Designing a minibinder against an Oceanobacillus VOC domain-containing protein

The starting design is an 80-residue minibinder that lays two helices across a largely hydrophobic face of its target, a VOC domain-containing protein from Oceanobacillus.

Target sequence: MQFHHIAIEVTDLERSQKFYQLMFDLDVEQYLTFMDEQIVFLKRKEWRLELIQPSSPPSHSPHVHICFQVNNMKETIIYLKSLQIVPIEGPYEISNGWKSIFYEGPDQEIIELLQIKNM

Starting design: NNGMSLEEKIDMAGFAMAVLVMVAGKQVKQAKTKKEKQKIVNRYNSLFSLIMAHIFEDGDKEVEKEFLKAFKKRMEELLQ

Computed backbone of the complex, before any changes:
């Protein structure tokens, strides 16, 4: 399991992209669309910030989650279920071949697990 | 974890801290009650701790402790 990114929901993708790129000296890694959401990944070295503009205006309190990359999502889901940890959303297959699933921690923290191709 | 150098760990931890402190601060400012603010702080302390545990899984636990302490102090300041 490897840390992959922090994700932040924003109201205006272009405005937030300019702000975070300036503040943290980030480069655009890629743009994505998922379920009508507009997404940009910003990167410096090995760390990533995902900015997400939902198709509807976000709530007053923007959502944040963290994401960890896993080698085998199916095995991970089975293992977590044996510990009585079940997902709150997903699994999803994303158009770029990625697989994604969401869990909630005891403090309502949102954790994404991500499998990138090859598995 | 994949054998990051200490310098790489510090860079990644510093990035995570800067982003999470900023976003937590914005959410705490918008919260209306002390209880809501405390729930937000608990959530961000937990998110940060998960990232730190992963970054420092293979060692450098003293540096991890320093980041956790610093983050907790920043969260407590938000509750002031």
């Amino acid at each position: 399991m490897q840390f992959h990114h922090i994700a932040i929901e924003v109201t205006d993708l272009e405005r937030s992209q300019k702000f975070y790129q300036l503040m943290f000296d980030l480069d655009v890694e890629q743009y994505l669309t998922f379920m009508d959401e507009q997404i940009v990944f910003l990167k410096r070295k090995e760390w990533r910030l995902e900015l997400i503009q939902p198709s509807s205006p976000p709530s007053h309190s923007p959502h944040v989650h963290i994401c960890f990359q896993v080698n085998n999502m199916k095995e991970t889901i089975i293992y977590l279920k044996s510990l009585q940890i079940v997902p709150i959303e997903g699994p999803y297959e994303i158009s770029n071949g990625w697989k994604s699933i969401f869990y909630e921690g005891p403090d309502q923290e949102i954790i994404e697990l991500l499998q990138i191709k090859n598995m | 974890n994949n054998g990051m150098s200490l310098e790489e760990k510090i860079d990644m931890a510093g990035f995570a801290m800067a982003v999470l402190v900023m976003v937590a601060g914005k959410q705490v400012k918008q919260a209306k009650t002390k209880k809501e603010k405390q729930k937000i702080v608990n959530r961000y302390n937990s998110l940060f701790s998960l990232i730190m545990a992963h970054i420092f899984e293979d060692g450098d636990k003293e540096v991890e402790k320093e980041f956790l302490k610093a983050f907790k102090k920043r969260m407590e300041e938000l509750l002031q």

Binder helix 1 covers target I6, F24 and W47, with D11 forming a salt bridge to target K45. Helix 2 crosses target F3, V64 and I66 and borders the polar target stretch D107 to E109. All structures and binding effects here are a model's predictions, not measurements. Substitutions are always in the binder, and each variant is built on and compared with the running best, initially the starting design.

1. What does R43Y+Y44N+L47E do on helix 2? Result: The variant is predicted to bind far worse and is dropped. Originally R43 rests against target Q108 and E109, Y44 against target V64, and L47 against target I66 and E109. The variant has no reliable pose. Putting a carboxylate between a hydrophobic side chain and another acid is plausibly costly, but L47E is not tested alone.

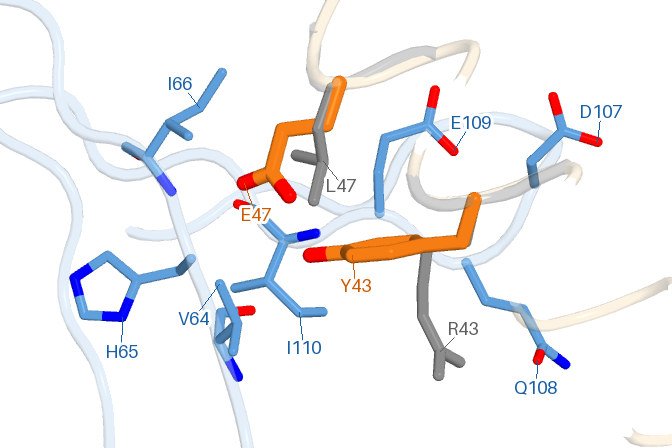
R43Y and L47E, laid onto the earlier design's pose near target I66, Q108 and E109, with old side chains gray, new ones orange and target residues blue. Only one of the repeated predictions is pictured each time, with dashes for its possible hydrogen bonds; only those that persist from model to model count as bonds in the text.

2. How does D11Q+N42D+S46D fare? Result: Computed binding goes down sharply, and the starting design stays. The model cannot place this variant with confidence. D11Q removes the charge that pairs with target K45, while the other substitutions put acids where N42 and S46 meet target D107. Lost attraction and new repulsion could both contribute.

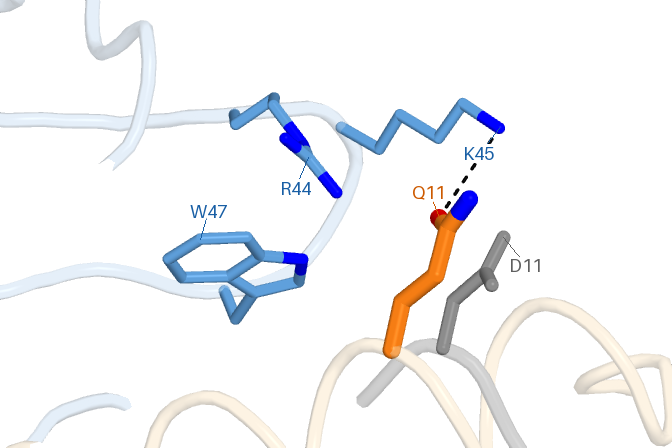
D11Q beside target R44, K45 and W47.

3. What about H54S, further along helix 2? Result: It is predicted to be beneficial and becomes the running best. Serine keeps histidine's hydrogen bonds to the backbone of target M1 and F3 and its contact with target F68, giving up target Q2. A small hydroxyl side chain may fit this backbone more easily than a ring. Elsewhere, D11 and R43 gain hydrogen bonds to the target, while S46 loses its bond to target D107.

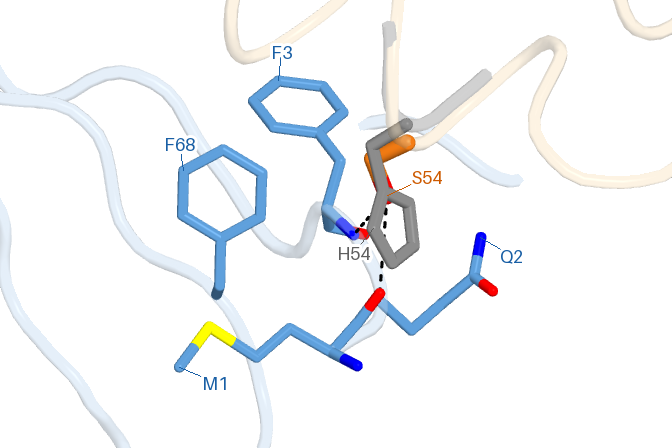
H54S with target M1, Q2, F3 and F68.

4. Does D11E+M17S+K34Q change anything? Result: The combination is predicted to be neutral and is not kept. D11's hydrogen bond to target W47 gives way to E11 lying against that ring and forming a salt bridge with target K45. Positions 17 and 34 make no lasting target contact before or after. Either acid appears acceptable at 11.

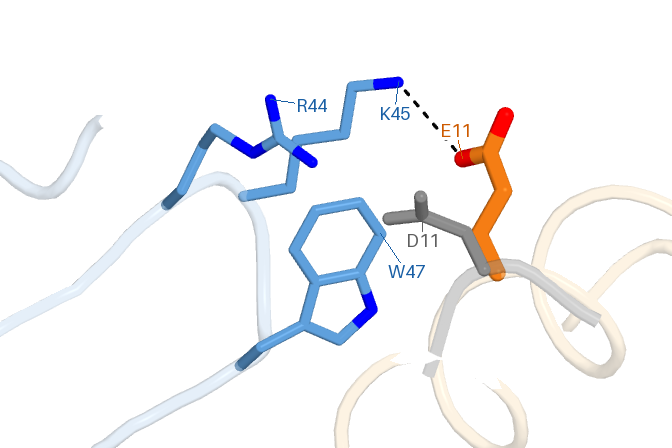
D11E near target R44, K45 and W47.

5. What happens with L47M+L50F+I55V? Result: This variant is expected to be a stronger binder and takes over as the running best. M47 still meets target I66 and E109, F50 still covers target I66, F68 and I111, and V55 only grazes target F3, as isoleucine did. D11 trades its bond to target W47 for the salt bridge with target K45, and R43 loses a backbone hydrogen bond. The hydrophobic fit may improve, but the contacts single out no substitution.

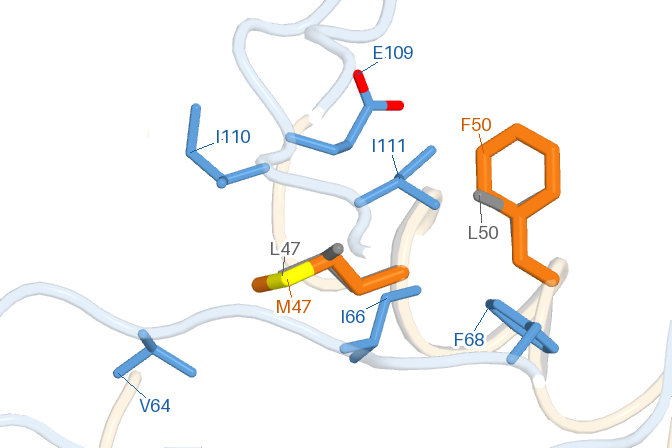
L50F and L47M among target I66, F68, E109 and I111.

6. And D11E+F50L+D60G, which returns position 50 to leucine? Result: Computed binding goes up, and all three are carried forward. E11 keeps the salt bridge to target K45, L50 touches the same residues as phenylalanine, and loop position 60 stays off the target. M22 loses target F19. These contacts do not explain the gain, though an aromatic ring at 50 appears unnecessary.

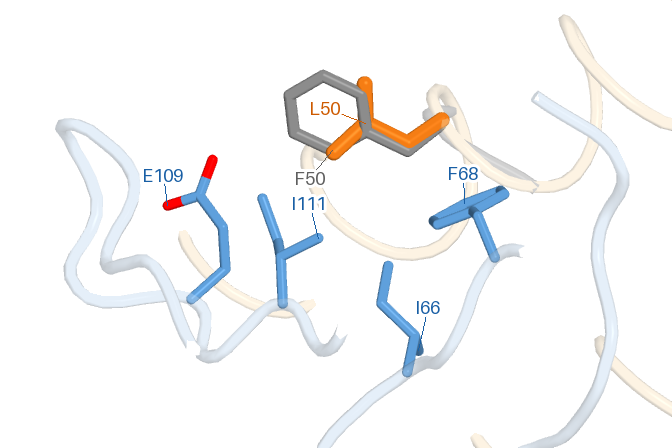
F50L against target I66, F68, E109 and I111.

7. How does N1Q+M12L compare? Result: The pair is computed to be favorable and becomes the running best. Position 1 only brushes target Q2 either way. L12 keeps methionine's contacts with target F3 and W47 but leaves target E46. Meanwhile E11 gains target W47, F15 gains target L26, and M22 regains target F19. Leucine may seat helix 1 better against the aromatic rings, although a contribution from N1Q cannot be excluded.

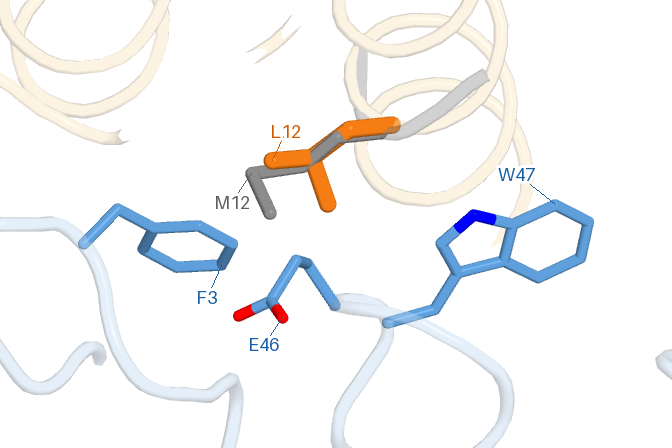
M12L with target F3, E46 and W47.

8. What does an added hydroxyl do in F15Y? Result: The variant is predicted to bind worse and is set aside. F15 nestles among target F24, L26, W47 and R48. Tyrosine keeps target F24 and W47 but exchanges the others for target R44, and V19 replaces E11 against target W47. The hydroxyl probably suits this largely nonpolar pocket poorly and shifts the ring.

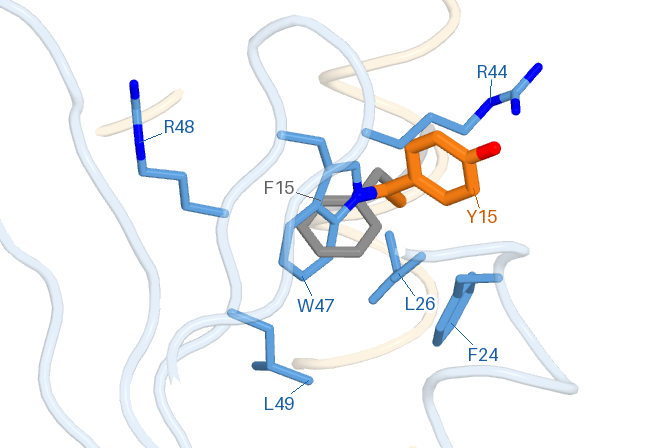
F15Y among target F24, L26, R44, W47 and R48.

9. What follows from a longer side chain in A18M? Result: Computed binding is about unchanged, so alanine stays. Both residues lie against target F24, and methionine finds no new partner, while F15 loses target L26. There seems to be room here, but little to gain from filling it.

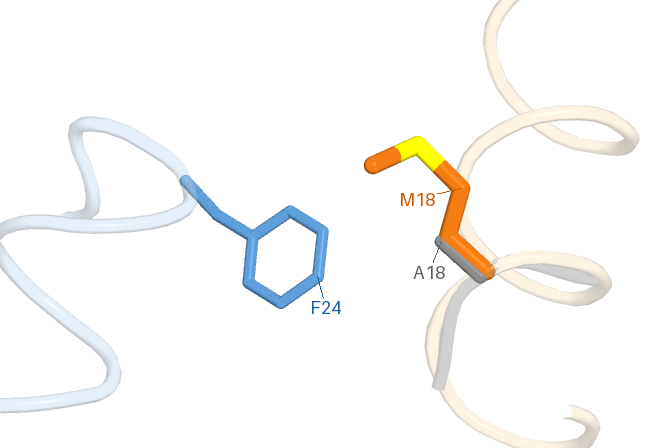
A18M beside target F24.

10. Does N2D, in the N-terminal loop, matter? Result: It is predicted to be deleterious and is not retained. The faint contact of N2 with target Q2 disappears. L12 picks up target E46, N42 settles against target D107, and F15 loses target L26. These small shifts offer no clear explanation.

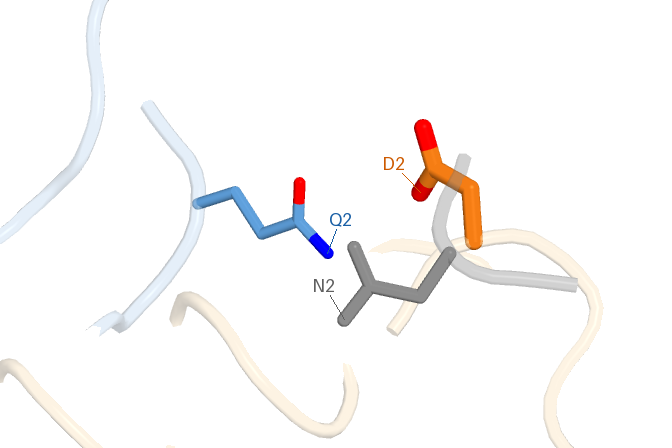
N2D and target Q2.

11. What does swapping isomers in L12I do? Result: Computed binding goes down, and leucine remains. Isoleucine touches target F3 and W47 just as leucine does. F15 loses target L26, but that also happens with the neutral A18M. Branching next to the backbone may fit the site, or the helix, less well.

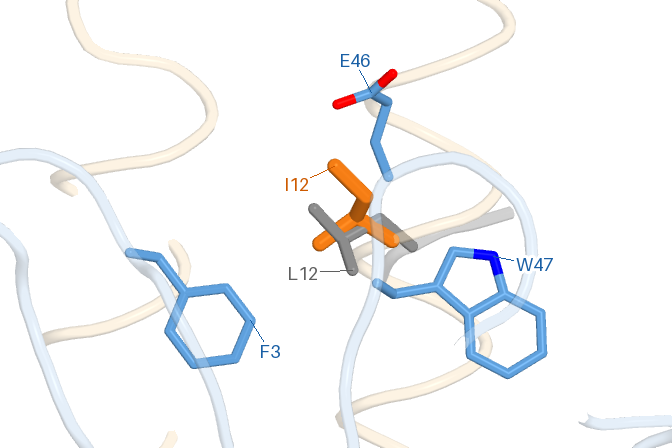
L12I with target F3, E46 and W47.

12. How does Q30V+S46Y fare? Result: It is expected to be a much weaker binder and is discarded. S46 hydrogen-bonds to target D107 in the running best, whereas tyrosine loses that bond and lies on target P106 and E109. Position 30's light contact with the target loop H60 to P62 shrinks to S61. R43 gains a backbone hydrogen bond, and M22 loses target F19. Bulk at 46 is a plausible cause, though it is not isolated.

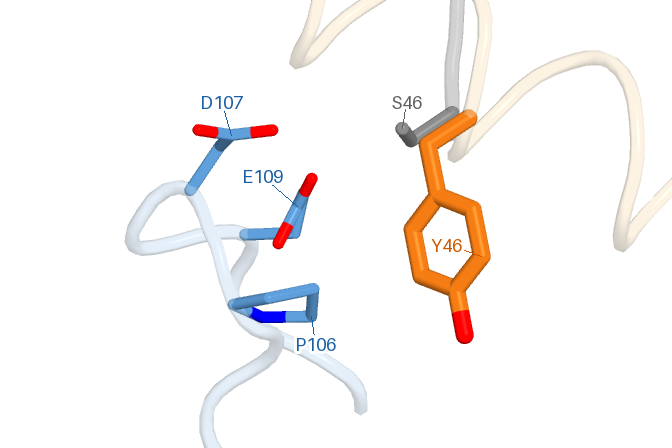
S46Y near target P106, D107 and E109.

13. What about L12V+F15G+N42H? Result: The set is computed to be strongly unfavorable and is dropped. Glycine vacates F15's pocket, barely reaching target W47. V12 keeps target F3 and W47 and adds target E46, while position 42 still only skims target D107. V19 and V23 lose target I6 and I8 respectively, and binder E8 approaches the like-charged target E46. Losing the ring probably matters most, despite a new salt bridge from E11 to target R44.

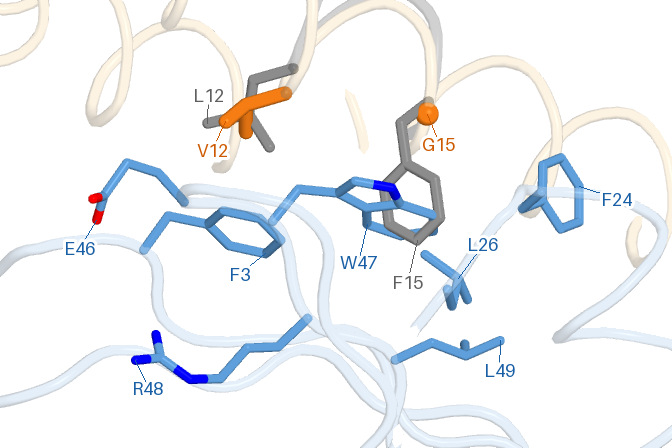
L12V and F15G with target F3, F24, L26, E46 and W47.

14. What happens when L12W brings in a large ring? Result: Computed binding falls steeply, so the running best stands. Tryptophan keeps target F3 and W47 and adds target E46, and N42 and S54 also gain contacts. The contacts alone do not explain the drop, but the ring may be too bulky to sit comfortably.

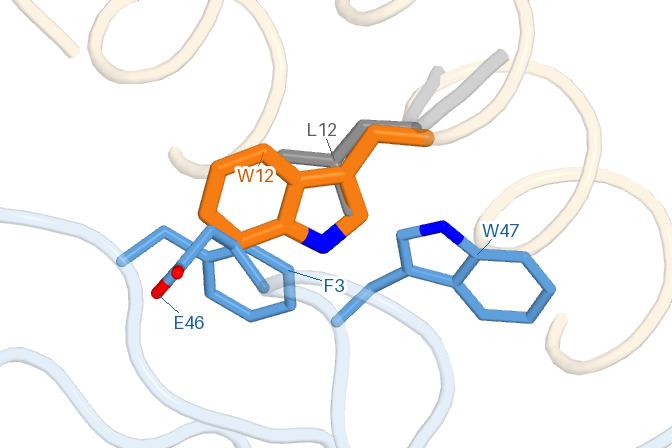
L12W with target F3, E46 and W47.

15. How does L12Q+V23A+N42K compare? Result: This variant is predicted to bind much worse and is not kept. Q12 retains leucine's partners and hydrogen-bonds to the backbone of target E46, and K42 forms a salt bridge with target D107. However, V23 sat against target I8 and V64, and alanine barely reaches the latter. The polar gains apparently cannot offset a less hydrophobic interface.

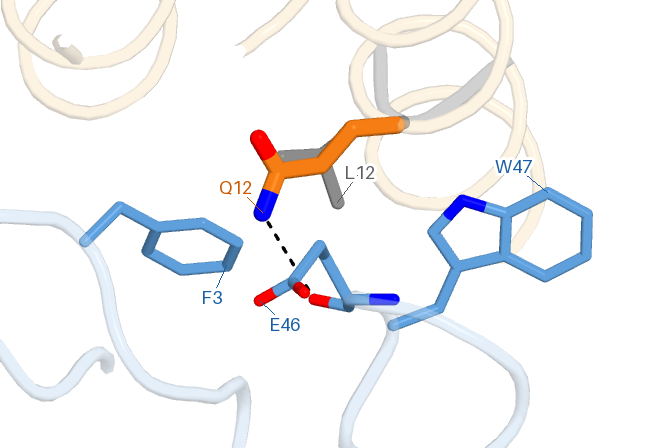
L12Q with target F3, E46 and W47.

16. What does A16M do on helix 1? Result: It is predicted to be strongly deleterious, and alanine stays. A16 hardly touches target I6, while methionine presses on target F3 and I6. In turn, L12 loses target F3 and F15 loses target R48. The longer side chain seems to displace its neighbors.

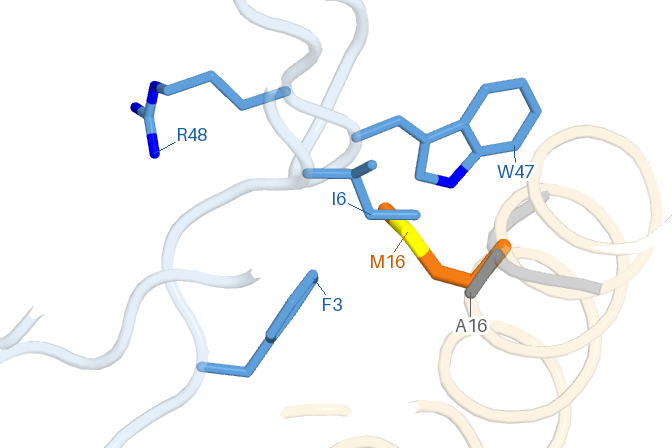
A16M among target F3, I6, W47 and R48.

17. And Q1H+Y44R+I51F? Result: Computed binding goes far down, and none of them is kept. No dependable pose emerges. In the running best, Q1 grazes target Q2, Y44 covers target V64, and I51 fits among target F3, I6 and I66. A charge at 44 or crowding at 51 could disrupt this hydrophobic center, but their effects cannot be separated.

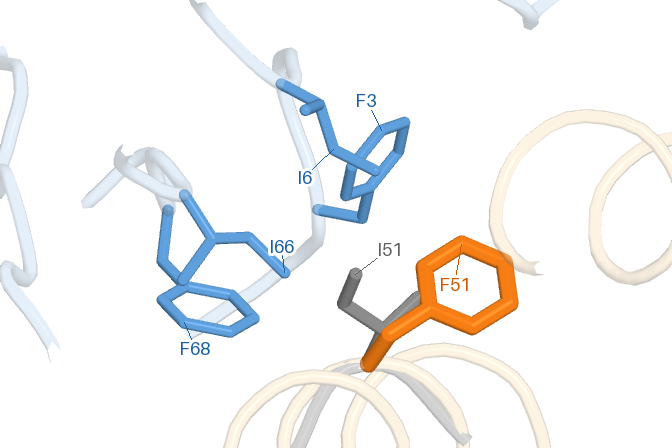
I51F among target F3, I6, I66 and F68.

18. What does E11I do? Result: The substitution is computed to be highly unfavorable and is rejected. Isoleucine still lies against target W47 but cannot form the salt bridge to target K45, and F15 loses target L26. Hydrophobic contact apparently cannot replace the acid here.

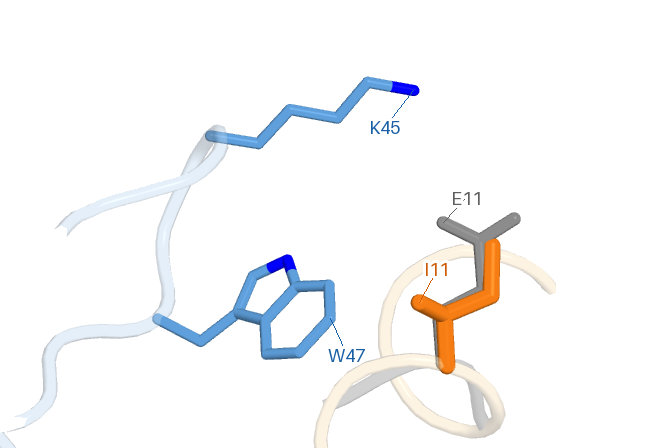
E11I beside target K45 and W47.

The overall best is variant 7, which carries N1Q+D11E+M12L+L47M+H54S+I55V+D60G. It has a confidently modelled interface and is predicted to bind far better than the starting design.

Final design: QNGMSLEEKIELAGFAMAVLVMVAGKQVKQAKTKKEKQKIVNRYNSMFSLIMASVFEDGGKEVEKEFLKAFKKRMEELLQ

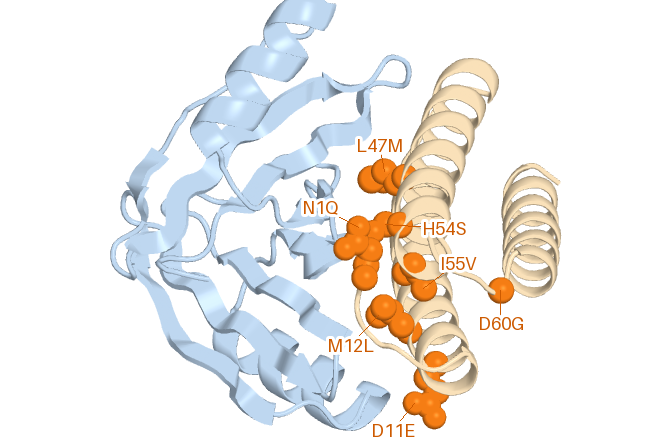
The final complex, with the target pale blue, the binder pale orange and side chains that differ from the start as orange spheres.

What does this target want from a binder? On helix 1, the predictions favor an acid at 11 facing target K45, leucine at 12 against target F3 and W47, phenylalanine at 15 beside target F24, and a small residue at 16. V19, L20, M22 and V23 continue the hydrophobic face, while position 18 accepts alanine or methionine.

On helix 2, the favored design covers target V64, I66 and I111 with Y44, M47, L50 and I51, and places small hydroxyl side chains at 46 and 54, toward target D107 and the target's N-terminal backbone. Only position 54 among these is tested alone.

The predictions disfavor removing the acid at 11, isoleucine or tryptophan at 12, tyrosine at 15, methionine at 16 and aspartate at 2. Combined variants also caution against shrinking 15 or 23, adding charge at 44, 46 or 47, and enlarging 46 or 51. Overall, they favor side chains that fit the hydrophobic face over ones that merely touch more of it.